Student: The target is the arsenic resistance N-acetyltransferase ArsN2 from Vogesella, possibly just one domain of it: MQINTLPQAEAAQPLLHAAGLPCDDVFSRPDLTLFGIQQHGQWLAVAGIERHGHDGLLRSVATAPAAQGQGLASHLLQHAEQWARHQGMTSLYLLTTSAAPYFARHGYQPQVREQAPQAIRHSKQFAGLCPASATLMHKTL

The starting design is a 64-residue minibinder: MSRFERERERERRMMRREMEDFFRRNPELLRGGTITVYFFVPLPDDRGRMRPAPFKFDFPPPRR

Co-folded model of the target and the binder:
Amino acid sequence: MQINTLPQAEAAQPLLHAAGLPCDDVFSRPDLTLFGIQQHGQWLAVAGIERHGHDGLLRSVATAPAAQGQGLASHLLQHAEQWARHQGMTSLYLLTTSAAPYFARHGYQPQVREQAPQAIRHSKQFAGLCPASATLMHKTL
Amino acid sequence: MSRFERERERERRMMRREMEDFFRRNPELLRGGTITVYFFVPLPDDRGRMRPAPFKFDFPPPRR
Repeated sequence: MQINTLPQAEAAQPLLHAAGLPCDDVFSRPDLTLFGIQQHGQWLAVAGIERHGHDGLLRSVATAPAAQGQGLASHLLQHAEQWARHQGMTSLYLLTTSAAPYFARHGYQPQVREQAPQAIRHSKQFAGLCPASATLMHKTL
Repeated sequence: MSRFERERERERRMMRREMEDFFRRNPELLRGGTITVYFFVPLPDDRGRMRPAPFKFDFPPPRR
């Protein structure tokens, strides 16, 4: 892990672990924002956004199986979208292998990868961290 | 005092208000016990460098 033992980074470790991020590039990306909801020591929902100017790359949206159907992930996603809009982002992008129907219900639409902005296409997510089979989805904020 | 500290305090206030409003509108989510919300947000320092800032909120808030 590329954690530089900063106290702030150590405080975020439980959230990063819960998000299932490989964590090899999270602390090297100071434009990364993470959100998490926990109850009784259990992570119910997590989400992350990587900022690229006016575009955001949504990373790691997950809901614990026991918490599914309670709307927590949807509320966290809506909060993340509102936060992104407040920061000046006008578009969110994400790559997903299995959750395209979920994001479609939240207003995301499939998009051809060549249509993504240059900064998004050159991100580590596009360049190699996600499988080539992942679907690119987009939402205007 | 510092830009980082001012930004962190501003973010703390905004995040708390937004989450308070959310749980006020969705009180059933608290019936299972205290919910803790974590944010990890980059904020600028005096030199404009982005530094990570973790935040933690409990709902309902601790008694004061």

Where does it sit?

Tutor: The binder's first strand runs along the target's strand from L34 to Q38, pairing through backbone hydrogen bonds. Its helices lie against the target's helical residues L72, H75 and H79. Every structure and binding effect here is a model's prediction, with no assay behind it. Each round compares a substitution with the baseline, the best design so far.

Student: What does V37N do in the binder's first strand?

Tutor: It is predicted to be very harmful. Valine only grazes the target's G36 and I37, yet with asparagine no reliable bound structure emerges. Valine favors strands and tolerates burial, so it may support the binder's own fold in a way polar asparagine cannot.

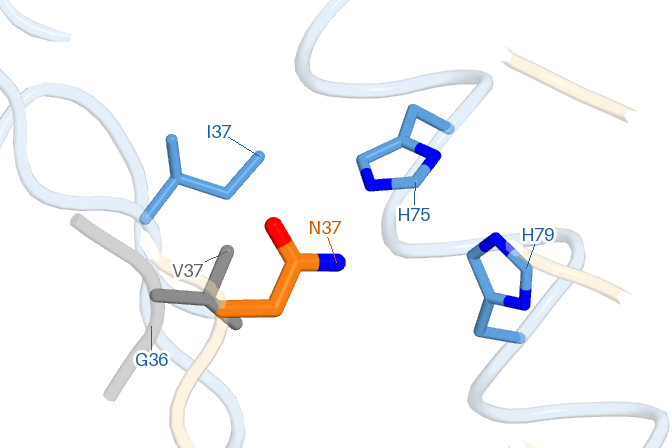
V37N beside target G36, I37, H75 and H79, with the old side chain gray, the new one orange and target residues blue. The close-ups each come from a single predicted structure, whose polar contacts are dashed; the description keeps to bonds found in a majority of the models.

Student: And V41S, further along that strand?

Tutor: It ranks lower. Valine rests against the target's T33 and W83, while serine just brushes T33. Binder F39 trades target H79 for T33 and W83, binder R51 gains a hydrogen bond to target F27's backbone, and binder P42 loses target P30. These shifts apparently cannot replace valine's nonpolar packing.

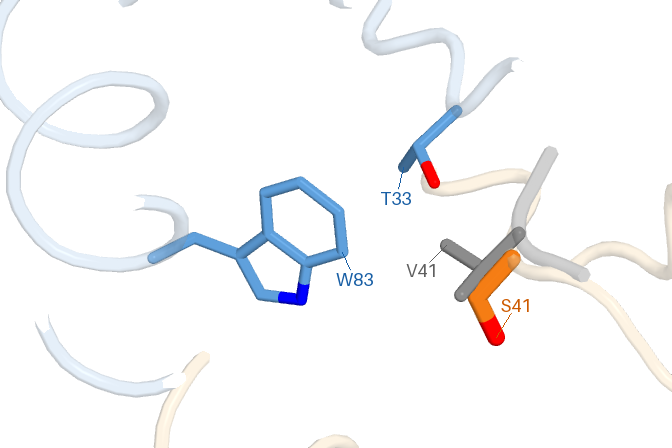
V41S with target T33 and W83.

Student: Next door, what about F40Q?

Tutor: That design is expected to be a weaker binder. Glutamine keeps the backbone pairing with target L34 but loses the ring's packing against A12 and L34. Binder P42 and P54 also let go of target P30 and Q8, respectively. An amide seems a poor fit for this hydrophobic patch.

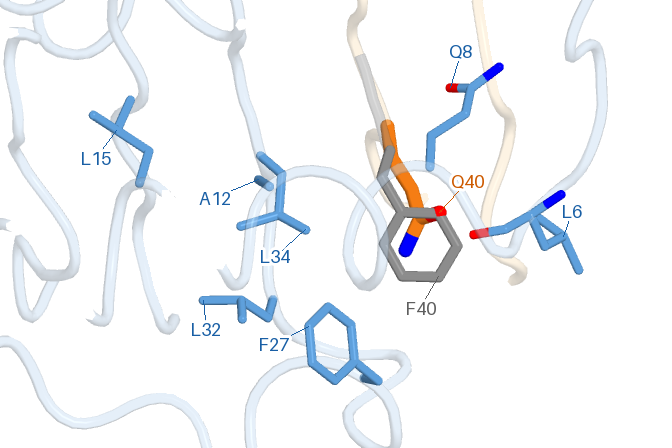
F40Q among target L6, Q8, A12, L15, F27, L32 and L34.

Student: How does E18K fare in the binder's first helix?

Tutor: It is predicted to be harmless, ranking about level with the baseline. Glutamate hydrogen-bonds to the target's H79, and lysine bonds to the target's Q82 instead. One polar contact replaces another, which suggests that the negative charge is dispensable.

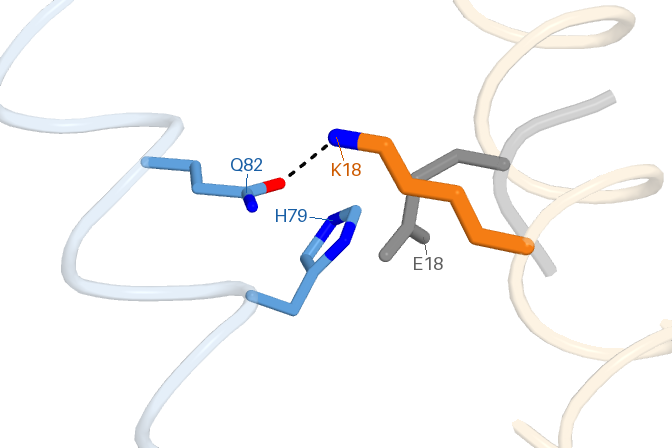
E18K with target H79 and Q82.

Student: What about E18H at the same position?

Tutor: It ranks far lower. The model cannot place this binder with confidence, so nothing can be said about what replaces the bond to target H79. Histidine is polar too, but its ring may lack the reach and flexibility of glutamate or lysine.

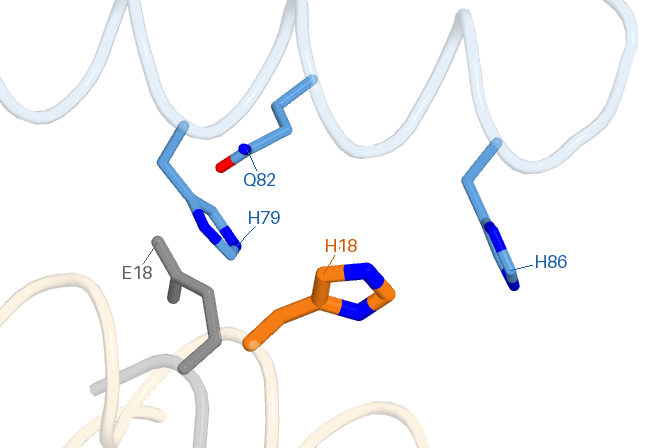
E18H near target H79, Q82 and H86.

Student: Back on the first strand, what happens with P42E?

Tutor: A much weaker binder is expected. Proline nestles against the target's P30, L32 and T33, whereas glutamate leaves the binding arrangement uncertain. The substitution both frees the backbone and puts a charge at a packing site, and either could matter.

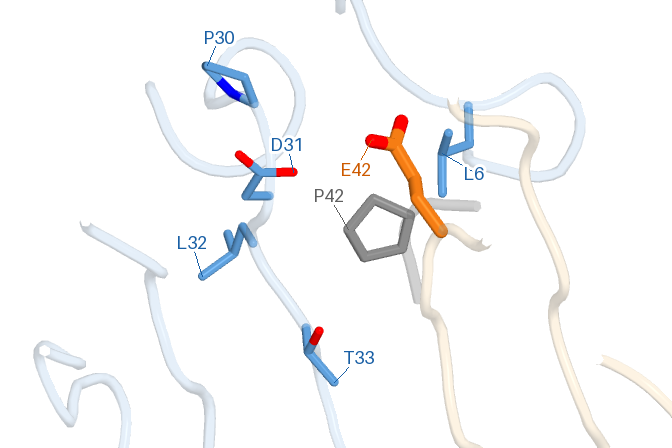
P42E with target L6, P30, D31, L32 and T33.

Student: And P42I, with a nonpolar side chain?

Tutor: This is also predicted to be very harmful, again with no dependable complex. Hydrophobicity alone therefore seems insufficient beside target P30, L32 and T33. Proline's compact ring or its restraint on the backbone may be what the position needs.

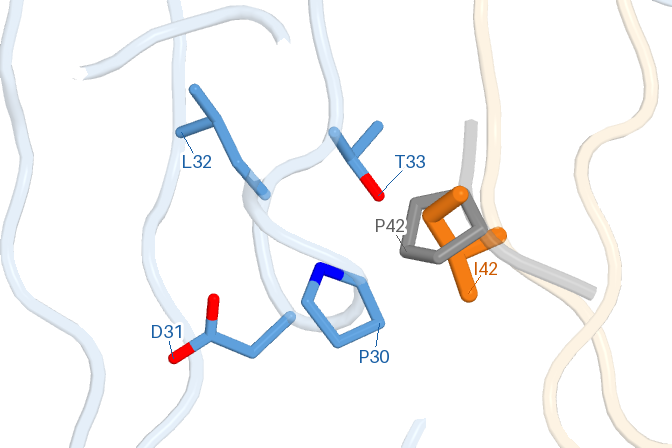
P42I with target P30, D31, L32 and T33.

Student: What does T34S do in the loop before that strand?

Tutor: It ranks lower. Threonine and serine both make only glancing contact with the target's Q38, Q39 and H40, so the contacts don't explain the drop.

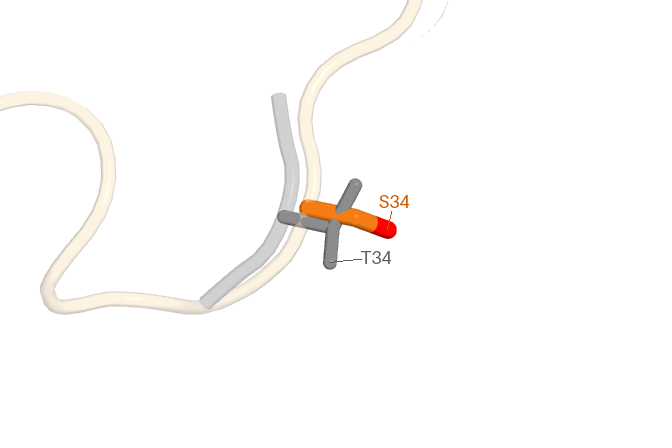
T34S, with no target residue close enough to be drawn.

Student: How about Y38A, in the middle of the strand?

Tutor: The design is expected to be a far weaker binder. Tyrosine lies against the target's Q38 and W43 while its backbone pairs with target G36. With alanine, the model finds no convincing placement. Alanine could still form those backbone bonds, so the missing side chain is the likely cause.

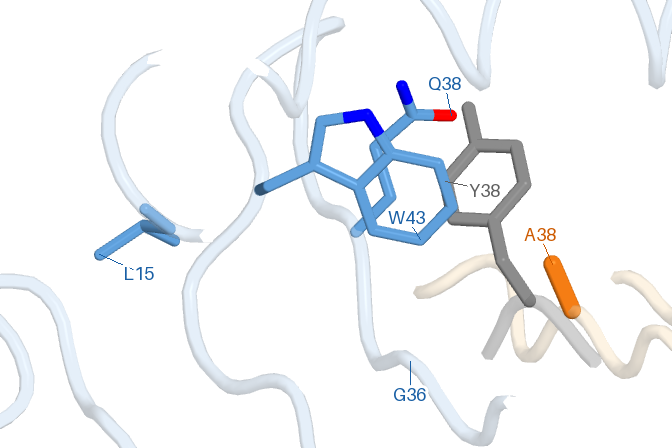
Y38A with target L15, G36, Q38 and W43.

Student: And Y38I?

Tutor: That ranks far lower as well, with no trustworthy bound structure. Isoleucine is hydrophobic and suits strands, but it is shorter than tyrosine and branched. Together with alanine, it suggests that the surface at target Q38 and W43 prefers a broad, flat ring.

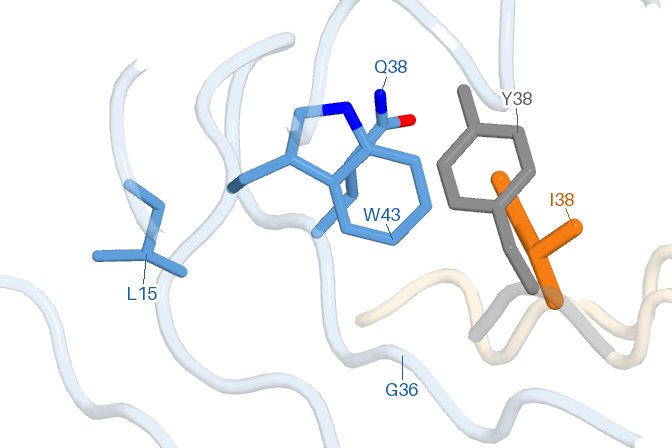
Y38I with target L15, G36, Q38 and W43.

Student: In the first helix, what is the effect of E11D?

Tutor: It is predicted to be harmful. Glutamate just reaches the target's W83 and Q87, while the shorter aspartate holds no lasting contact. Aspartate is also a poorer helix former, which may add to the cost.

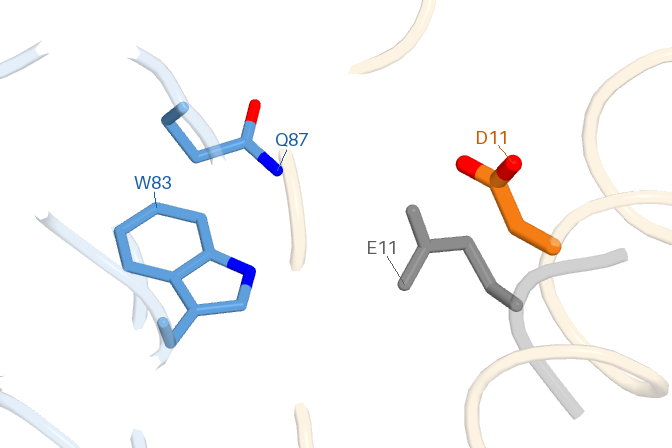
E11D near target W83 and Q87.

Student: What about its neighbor, with R10K?

Tutor: The ranking is essentially unchanged. Neither arginine nor lysine stays in contact with the target, and both are positive and comfortable in helices, which probably explains the tolerance.

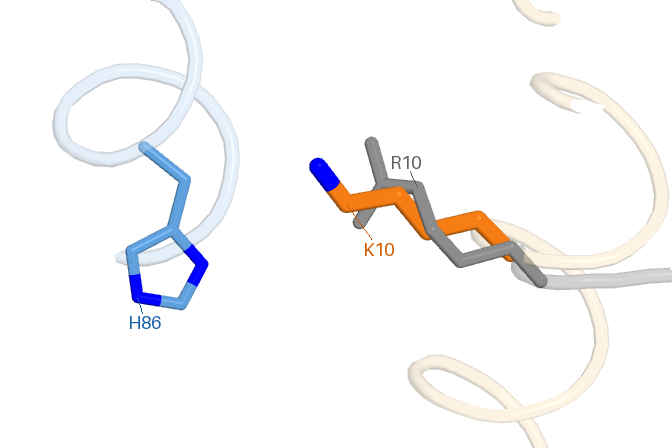
R10K near target H86.

Student: How does E18V compare with the baseline?

Tutor: A weaker binder is expected. Glutamate's hydrogen bond to target H79 disappears, and valine only skims H79 and Q82. Taking the lysine and histidine results too, this position seems to favor a long, flexible side chain with a polar tip.

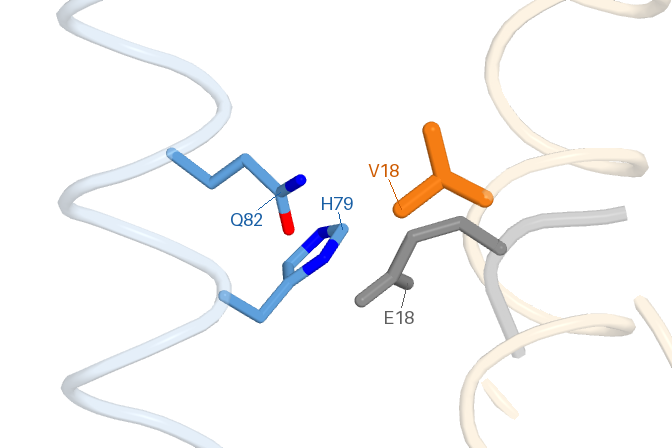
E18V with target H79 and Q82.

Student: What comes of T36E in the first strand?

Tutor: It ranks higher, so T36E joins the baseline. Both residues pair with target Q38 through the backbone, and the only contact change is that binder P42 loses target L32. The contacts leave this gain unexplained.

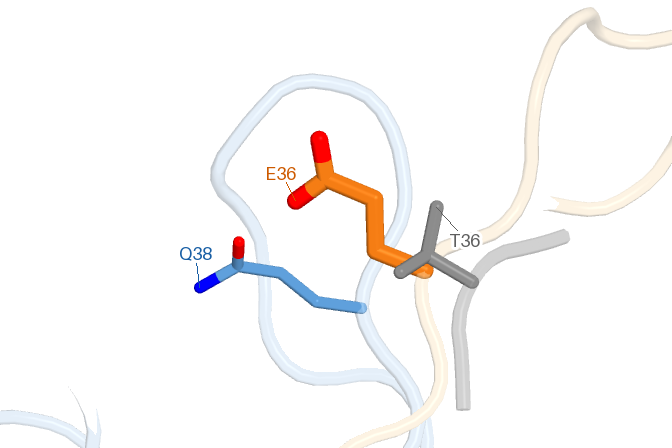
T36E beside target Q38.

Student: On that baseline, what does F40N do?

Tutor: It is predicted to be very harmful. Here phenylalanine packs against target A12, V26 and L34 and pairs with L34's backbone, while asparagine yields no credible complex. As with glutamine, a polar amide probably cannot fill the hydrophobic space, and asparagine is shorter and less suited to strands.

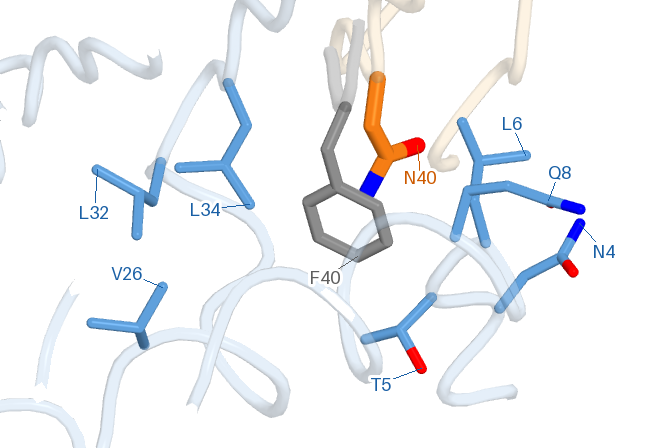
F40N among target N4, T5, L6, Q8, V26, L32 and L34.

Student: And E11I in the first helix?

Tutor: This design is expected to be a stronger binder, and it becomes the baseline, keeping T36E. Isoleucine packs against the target's W83, which glutamate only grazed. Binder R12 and V37 gain packing on target I3 and I37, respectively. Binder L29 swaps target L72 for a backbone hydrogen bond to target Q39, and binder P42 loses a contact it had made with W83. Since aspartate ranks lower here, the tryptophan ring plausibly prefers a nonpolar partner that can reach it.

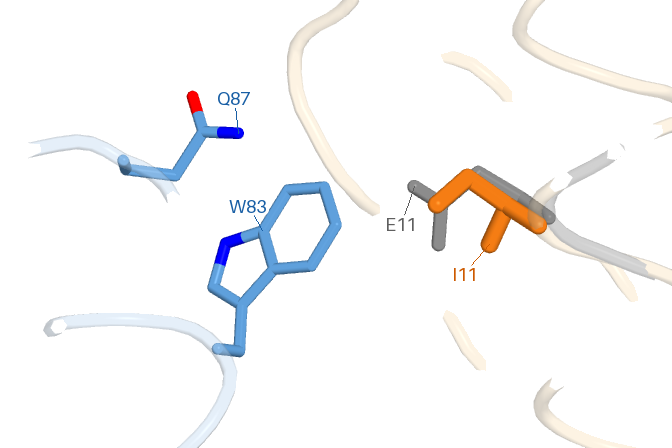
E11I with target W83 and Q87.

Student: One helical turn along, what about M15F?

Tutor: It is predicted to be helpful and is carried forward. Methionine scarcely meets target H79, but phenylalanine packs against both H79 and W83. Binder F4 replaces R12 on target I3, binder V41 gains target F35, and binder L43 gains W83, while binder P42 loses target T33. A broad aromatic face probably fits those two target rings better than a slender chain does.

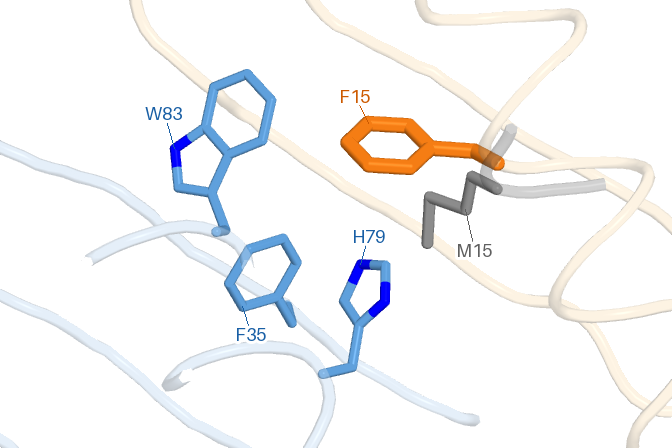
M15F with target F35, H79 and W83.

Student: Which design is best overall?

Tutor: The one combining T36E, E11I and M15F ranks far higher than the start, and its interface is predicted with confidence. Its sequence is: MSRFERERERIRRMFRREMEDFFRRNPELLRGGTIEVYFFVPLPDDRGRMRPAPFKFDFPPPRR

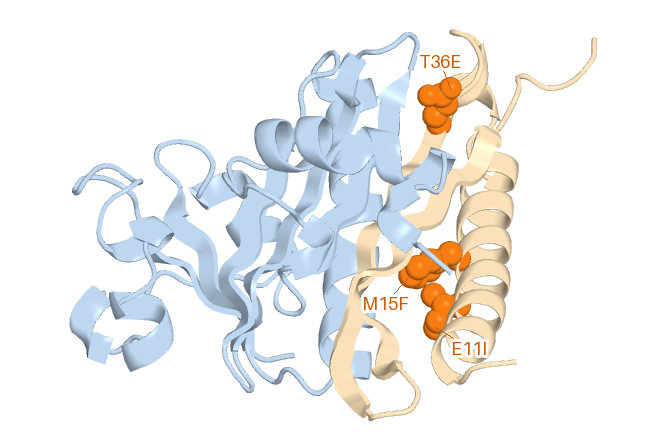
The final complex, with the target pale blue, the binder pale orange and side chains that differ from the start as orange spheres.

Student: So what does this target want from a binder?

Tutor: The predictions favor a strand paired with target L34, G36 and Q38, backed by well-fitted side chains. On the binder, that means aromatic Y38 against target Q38 and W43, and F40 in the hydrophobic patch around target A12, V26 and L34. Binder V37 and V41 are best left nonpolar. Proline is favored at binder position 42, although it has no steady packing contact in the final design.

Along the binder's first helix, the predictions favor nonpolar I11 and aromatic F15 against target W83, with F15 also covering H79. Position 18 suits a long polar residue of either charge. Binder E36 and T34 are preferred over the alternatives tried, for reasons the contacts don't reveal.

The changes they disfavor on the binder are polar residues at 37, 40 and 41, smaller nonaromatic ones at 38, replacing the proline at 42, aspartate at 11, and histidine or valine at 18.